Substitutions in an antibody Fv against lysozyme

The target is a lysozyme from Pseudomonadota: MSESIRIATPLTKLSEGLRLRSYVCPAGKLTIGYGHTGYDVTPGLTITQERADALLEADLAKALAGVRKYVHVPLTAQQEAALVDFVFNLGAERLRTSTLLRLLNSGNYASVSTQLPRWVYGEVNGKAKRLPGLIVRRRANVAMWETRS

The starting Fv, numbered sequentially along each chain (H: heavy, L: light; target residues have no prefix), is: VH: DVQLQESGPSLVKPSQTLSLTCSVTGDSITGSHGSWIRKFPGNRLEYMGYVFSEESTYYNPSLKSRISITRDTSKNQYYLDLNSVTTEDTATYYCANSFFEYWGQGTLVTVSA VL: DIVLTQSPATLSVTPGNSVSLSCRASQSVYFYLHWYQQKSHESPRLLIKYVDNLASGIPSRFRGRGRGTRFRLSINSVETEDFGMYFCQQSYNLPFTFGGGTKLEIK

Predicted starting complex, target first:
């Protein structure tokens, strides 16, 4: 598949974790595999590892399409991978309306490293809270964005 | 500030089960992977596996039939069980978080008759 | 399993001089390559993540480079506190694997 999806996959897998039986995530959505949600997830559903991998590939492809739809400046494969994981985690609408996107599309690549750390909140018992898992994930996104390799 | 600390016996007899606890302070383990790594005499490190939930675990194939990694979110602890140990399981055992940013201090376990 | 081969096994250096440590992967790990320092009686300490990103609190004399299968860790002007073991680790595929280590010792 695309190079940016290959680069993003190990981070997304580790960050989402694997569940082979459907569960209700903190946001109230039926979830399975590596963070997959949708109408195809029903209570009690179980899947194989192979199916979880296929869902992840399809979901990352959807995230990539979102990145390419809204980012209008050139990206390296690593930069694109960082945003693919971001969109996978938070959704394309969050990218579309973000200060991050406005600054990036104006040519300010350096600002992405300062904007990504802002995206560390999740809902716990109805309240927004900084989540250690998201803090670590955004640091990995920044490292991925900044890598010169 | 997240801290991890291993605890358990320092001496285990061959054929017994090695059982270790990783106590985590400074944050909840819910939503995180807990990993176990061991370091053999001679400085070889081996990744043993992780737990994310009761249905989301990974075990190194080299250990799959002997290893179990579990957690208790109410106690904020991870657990390692390694069955049927031999002297070759003598090592320092570490727990660590998902991205290995935080490691416990390690605990030496000697397997000896 | 992805095998990481570190060389040299031991590197003797006089403080103030610079060194470079090698890590080679048996297949591409892209940039999913990390470096750890471990001193006697301590747990491993993350030095560099994703090839070339210094971990928090790590001095700028440490530098990483590489991509794919070949990686290096450099230490400019080695200080006495830098002596110890250095390990590379890949996080591209499970099981995660570590290199055999390089011992950095005083000459």

All structures and binding effects here are a prediction model's presumably reasonable guesses, and none is measured.

1. Would dropping L:Tyr32 to Phe from the panel mean missing a better binder? No, predicted binding declines sharply. In CDR-L1, the tyrosine hydrogen-bonds to the backbone of the target's Ile7 and Leu11 and rests against Ile7 and Pro10. Phenylalanine lacks only the hydroxyl, yet the mutant cannot be placed reliably on the target, which suggests that those bonds anchor the loop. The starting design remains the parent.

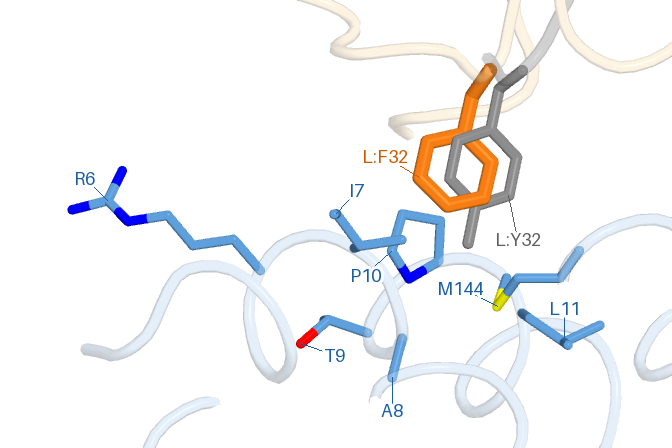
L:Tyr32 to Phe is shown with the old side chain gray, the new one orange, and target residues including Ile7, Pro10 and Leu11 blue. Dashes in these pictures mark polar contacts in a single prediction; the discussion ignores those that don't recur across predictions.

2. Is L:Asp52 to Ser deleterious to binding? No, it is predicted to be highly advantageous. The CDR-L2 aspartate only grazes Thr147, Arg148 and Ser149 at the target's C-terminus, and serine just brushes Thr147. The pose shifts, however: H:Phe52 meets Arg19, L:Phe31 meets Ala143, and L:Tyr32 replaces H:Phe99 against Leu11, while H:His33 and H:Ser53 each lose a hydrogen bond. A smaller, neutral residue may let the Fv settle differently, but these mixed changes do not clearly explain the gain. This mutant becomes the parent.

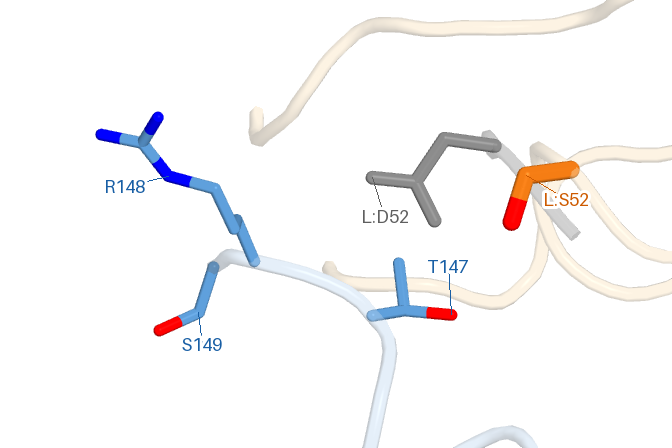
L:Asp52 to Ser is shown with the target's Thr147, Arg148 and Ser149.

3. In which direction does binding move with L:Tyr32 to Asp? Steeply downward, according to the prediction. The parent's tyrosine bonds to the Ile7 and Leu11 backbone and lies against Pro10 and Leu11, whereas the mutant has no dependable binding mode. Aspartate is probably too short to reach the same backbone atoms, and it brings a charge to a nonpolar patch.

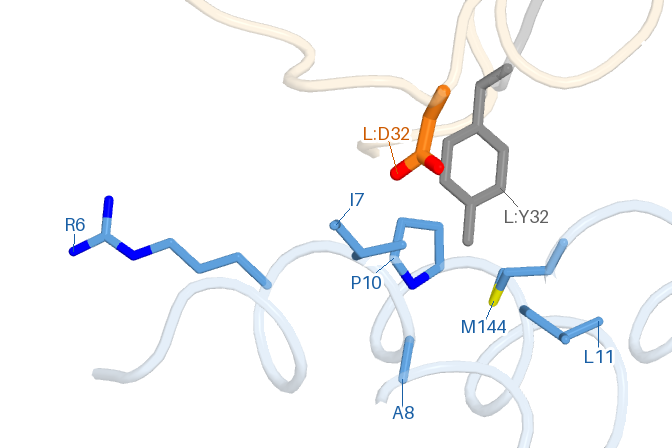
L:Tyr32 to Asp is shown with the target's Ile7, Pro10, Leu11 and Met144.

4. Is binding better after L:Tyr32 to Ile, or not? It is not; it is predicted to be far worse. No convincing complex forms in the model. Isoleucine is hydrophobic, like Pro10 and Leu11, but has neither tyrosine's flat ring nor a hydroxyl for the backbone bonds. Hydrophobicity alone appears insufficient here.

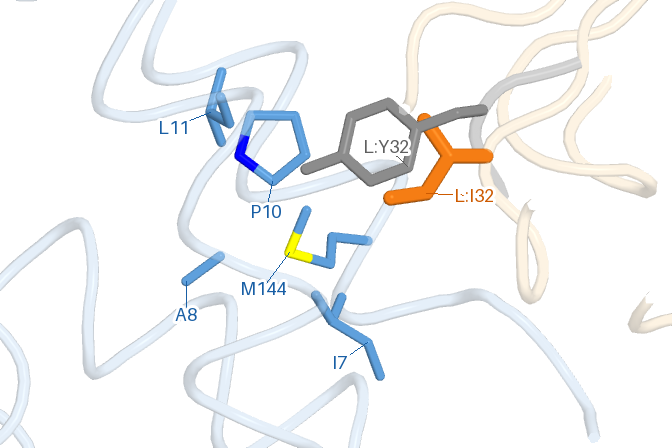
L:Tyr32 to Ile appears beside the target's Ile7, Pro10 and Leu11.

5. Could you tell me whether H:Ser32 to Leu is likely to hurt the interaction? No, it is expected to help. This CDR-H1 serine has no lasting contact with the target, while leucine reaches Pro132. H:Asp27 also meets Pro132, H:His33 regains its hydrogen bond to the Leu14 backbone, and H:Glu55 replaces H:Phe52 against Arg19, although H:Ser56 loses its packing with Leu18. The larger, nonpolar side chain plausibly covers hydrophobic surface that serine leaves unused. The substitution joins L:Ser52 in the parent.

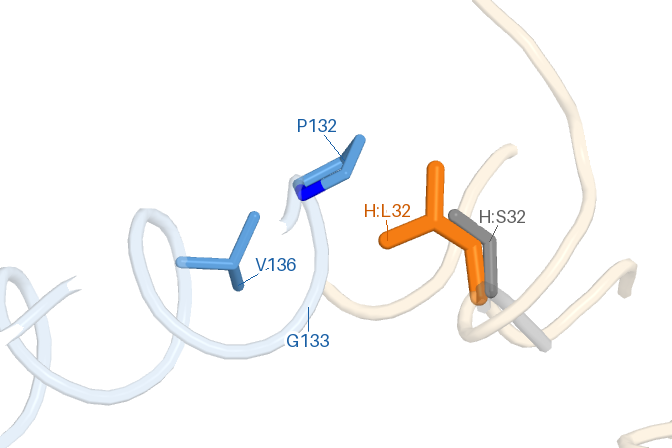
H:Ser32 to Leu is shown with the target's Pro132, Gly133 and Val136, the old binder laid onto the new pose.

6. Should H:Phe52 to Tyr go into an affinity-maturation round? No, it seems to undermine binding in the model. The CDR-H2 phenylalanine lies against Glu16 and Gly17, and tyrosine keeps only Gly17. A new hydrogen bond from L:Asn53 to the Ala143 backbone does not compensate. The added hydroxyl finds no partner on the target and may push the ring out of position.

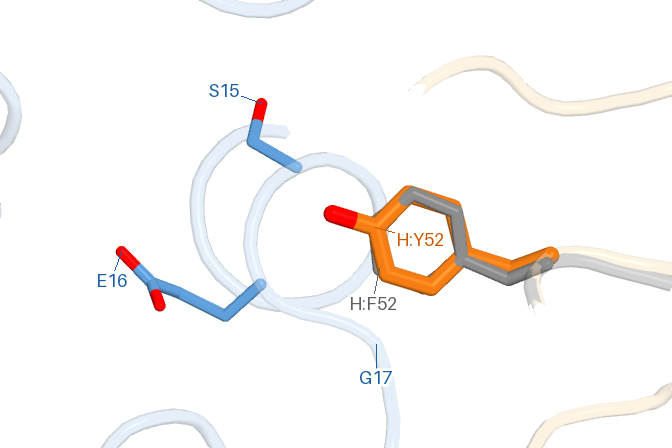
H:Phe52 to Tyr is shown with the target's Ser15, Glu16 and Gly17.

7. Would leaving out L:Tyr32 to Lys mean overlooking a better binder? No, computed binding falls a long way. Tyrosine fits against Ile7, Pro10 and Leu11 while making its backbone bonds, but the lysine mutant finds no reliable placement. Lysine can donate hydrogen bonds, yet a flexible, charged chain is probably a poor substitute for a rigid ring among these nonpolar residues.

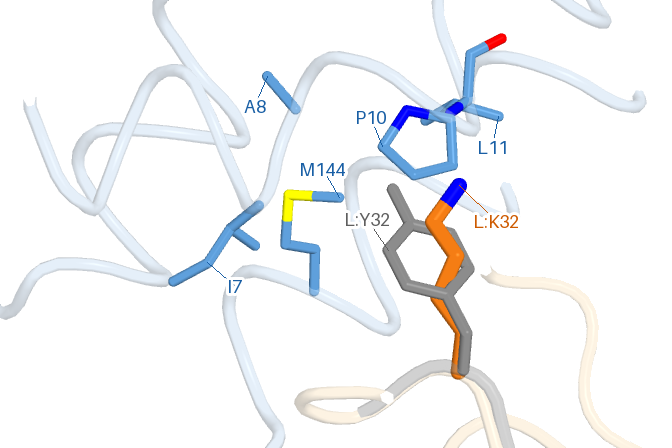
L:Tyr32 to Lys is laid onto the parent's pose beside the target's Ile7, Pro10 and Leu11.

8. Is L:Tyr32 to Phe deleterious in the current parent? Yes, it is predicted to be strongly deleterious. This time there is a pose to inspect: the ring still touches Ile7 and Pro10 and trades Leu11 for Met144, but both backbone hydrogen bonds vanish. L:Tyr30 also leaves Ile7, and new contacts elsewhere with Ala140 and Ala143 do not rescue the mutant. Since much of the ring's packing survives, the missing hydroxyl is the likeliest cause.

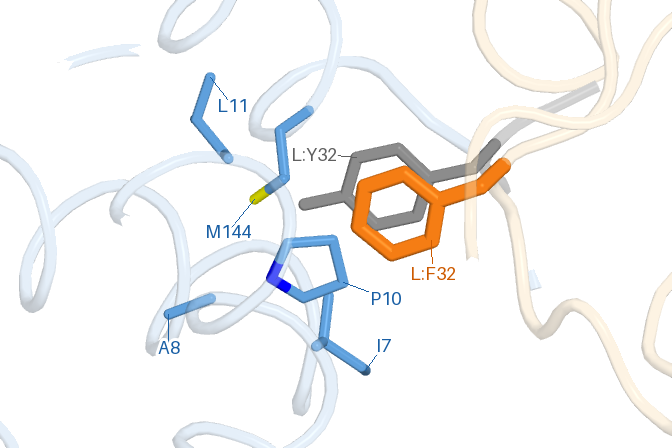
L:Tyr32 to Phe is shown with the target's Ile7, Pro10, Leu11 and Met144.

9. Which way does binding change with H:His33 to Tyr? Downward: modelled binding deteriorates greatly. The CDR-H1 histidine both touches Leu14 and hydrogen-bonds to its backbone, and tyrosine retains only the packing. H:Glu55 also loses Arg19 and L:Tyr50 loses its bond to Thr147, though H:Ser56 recovers its packing with Leu18. The longer side chain probably cannot put its polar group where histidine does.

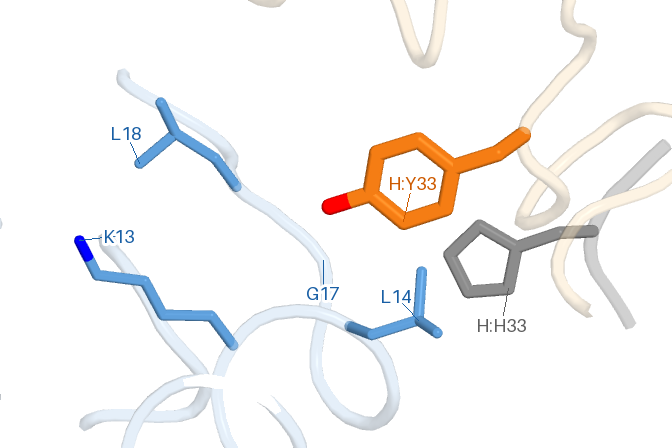
H:His33 to Tyr is shown with the target's Lys13, Leu14, Gly17 and Leu18.

10. Is binding better after L:Tyr50 to Arg, or not? No, the prediction is much worse. This CDR-L2 tyrosine covers Ala140 and Ala143, and its own backbone hydrogen-bonds to Thr147. With arginine, the model yields no trustworthy complex. The two alanines form a nonpolar helix face that presumably suits a broad ring better than a charged group.

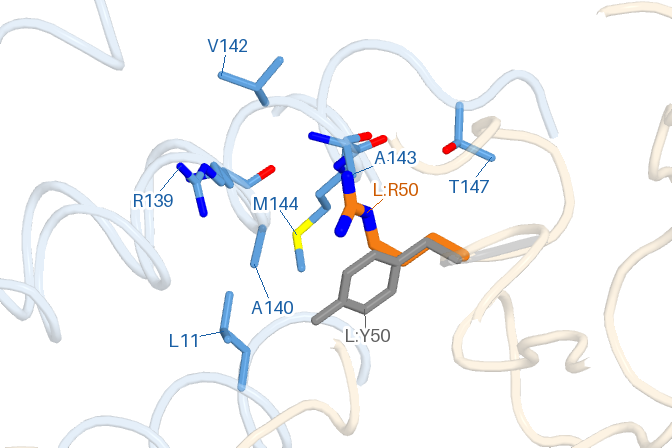
L:Tyr50 to Arg is laid onto the parent's pose beside the target's Arg139, Ala140, Ala143 and Thr147.

11. Could you say whether L:Phe31 to Arg is likely to hurt the interaction? Yes, it is expected to hurt badly. The CDR-L1 phenylalanine sits among Ile7, Gln78, Met144 and Thr147, whereas the mutant's position on the target is uncertain. A long, charged side chain may be costly to bury beside Ile7 and Met144.

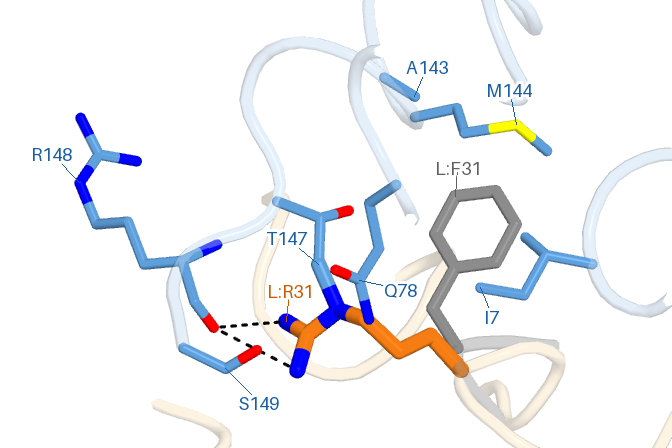
L:Phe31 to Arg is shown with the target's Ile7, Gln78, Met144 and Thr147.

12. Should L:Phe31 to Pro go into an affinity-maturation round? Yes, it seems to boost predicted binding. Proline keeps the Ile7 contact and gives up Gln78, Met144 and Thr147. Its neighbor L:Tyr30 moves off Ile7 to lie against Thr147 and hydrogen-bond to Ser149, while H:Phe99 gains Ala140. A large ring is apparently unnecessary, and compact, nonpolar proline may shape the loop or free room for L:Tyr30. This mutant becomes the parent.

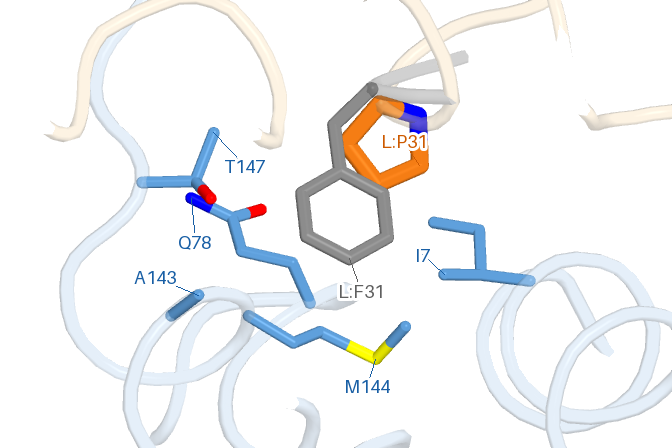
L:Phe31 to Pro appears beside the target's Ile7, Gln78, Met144 and Thr147.

13. Would dropping H:Ser56 to Gln mean missing a better binder? No, it is predicted to bind about the same. The CDR-H2 serine hydrogen-bonds to the Leu18 backbone, while glutamine instead lies along Gly17, Leu18 and Arg19. Elsewhere, H:Phe52 gains Ser15 and L:Tyr30 gains Gln78. The extra packing may simply offset the lost bond, and the parent keeps its serine.

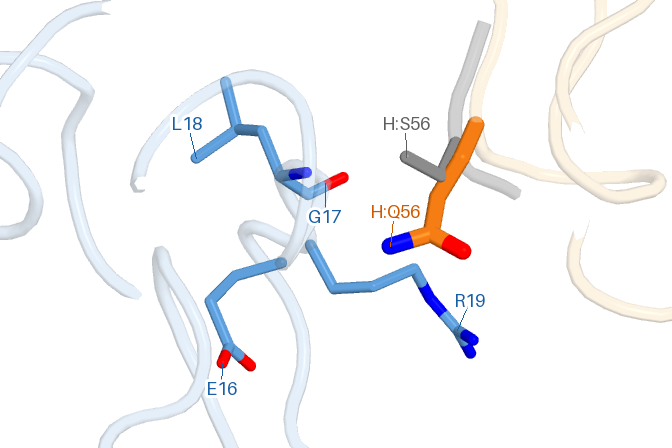
H:Ser56 to Gln is shown with the target's Gly17, Leu18 and Arg19.

14. Is H:Ser56 to Glu deleterious to binding? No, it is roughly neutral in the model. Glutamate exchanges the Leu18 backbone bond for packing with Gly17 and Arg19 and a salt bridge to Arg19, and L:Tyr30 again reaches Gln78. A charge pair on this loop may do little more than repay the lost bond and the cost of shedding water. The parent is unchanged.

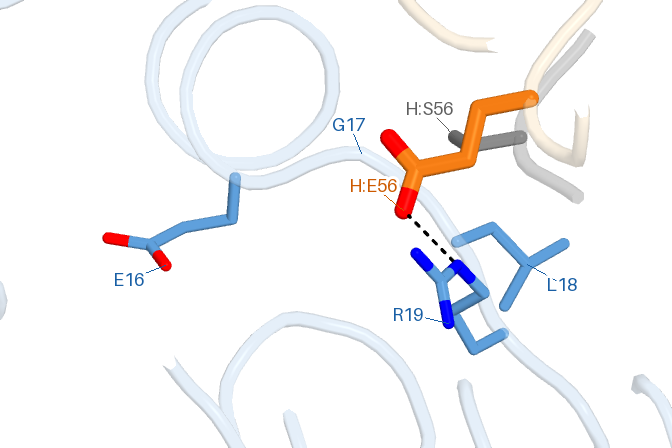
H:Ser56 to Glu appears beside the target's Gly17, Leu18 and Arg19.

The best design combines L:Asp52 to Ser, H:Ser32 to Leu and L:Phe31 to Pro. It has a confidently modelled interface and is predicted to bind far better than the start.

Its sequence is: VH: DVQLQESGPSLVKPSQTLSLTCSVTGDSITGLHGSWIRKFPGNRLEYMGYVFSEESTYYNPSLKSRISITRDTSKNQYYLDLNSVTTEDTATYYCANSFFEYWGQGTLVTVSA VL: DIVLTQSPATLSVTPGNSVSLSCRASQSVYPYLHWYQQKSHESPRLLIKYVSNLASGIPSRFRGRGRGTRFRLSINSVETEDFGMYFCQQSYNLPFTFGGGTKLEIK

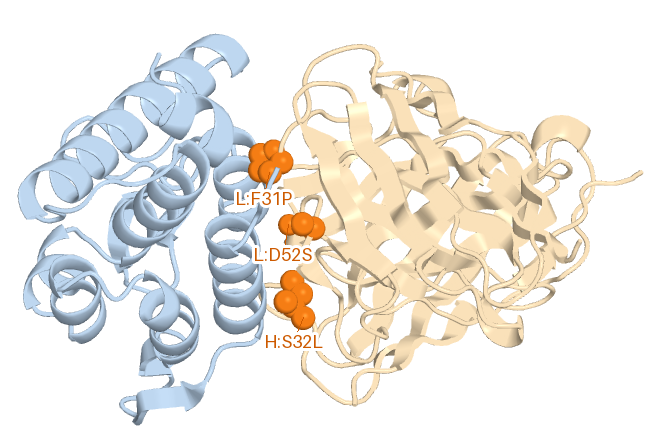
The final complex is shown with the target pale blue, the binder pale orange, and side chains that differ from the start as orange spheres.

What does this lysozyme want from a binder? The predictions favor rings that both pack against its N-terminal helix and hydrogen-bond to the backbone: L:Tyr32 at Ile7 and Leu11, and H:His33 at Leu14. They also favor nonpolar cover for the C-terminal helix, with H:Leu32 on Pro132 and Val136, and L:Tyr50 on Ala140 and Ala143. H:Phe99 spans both helices and H:Glu101 pairs with Arg139, though neither is tested by substitution.

Around this core, the predictions prefer compact L:Pro31, small and neutral L:Ser52, and H:Phe52 without an added hydroxyl, while H:Ser56 can become glutamine or glutamate with little effect. They argue against replacing L:Tyr32 even with phenylalanine, enlarging H:His33 to tyrosine, or putting arginine against the nonpolar patches facing L:31 and L:50.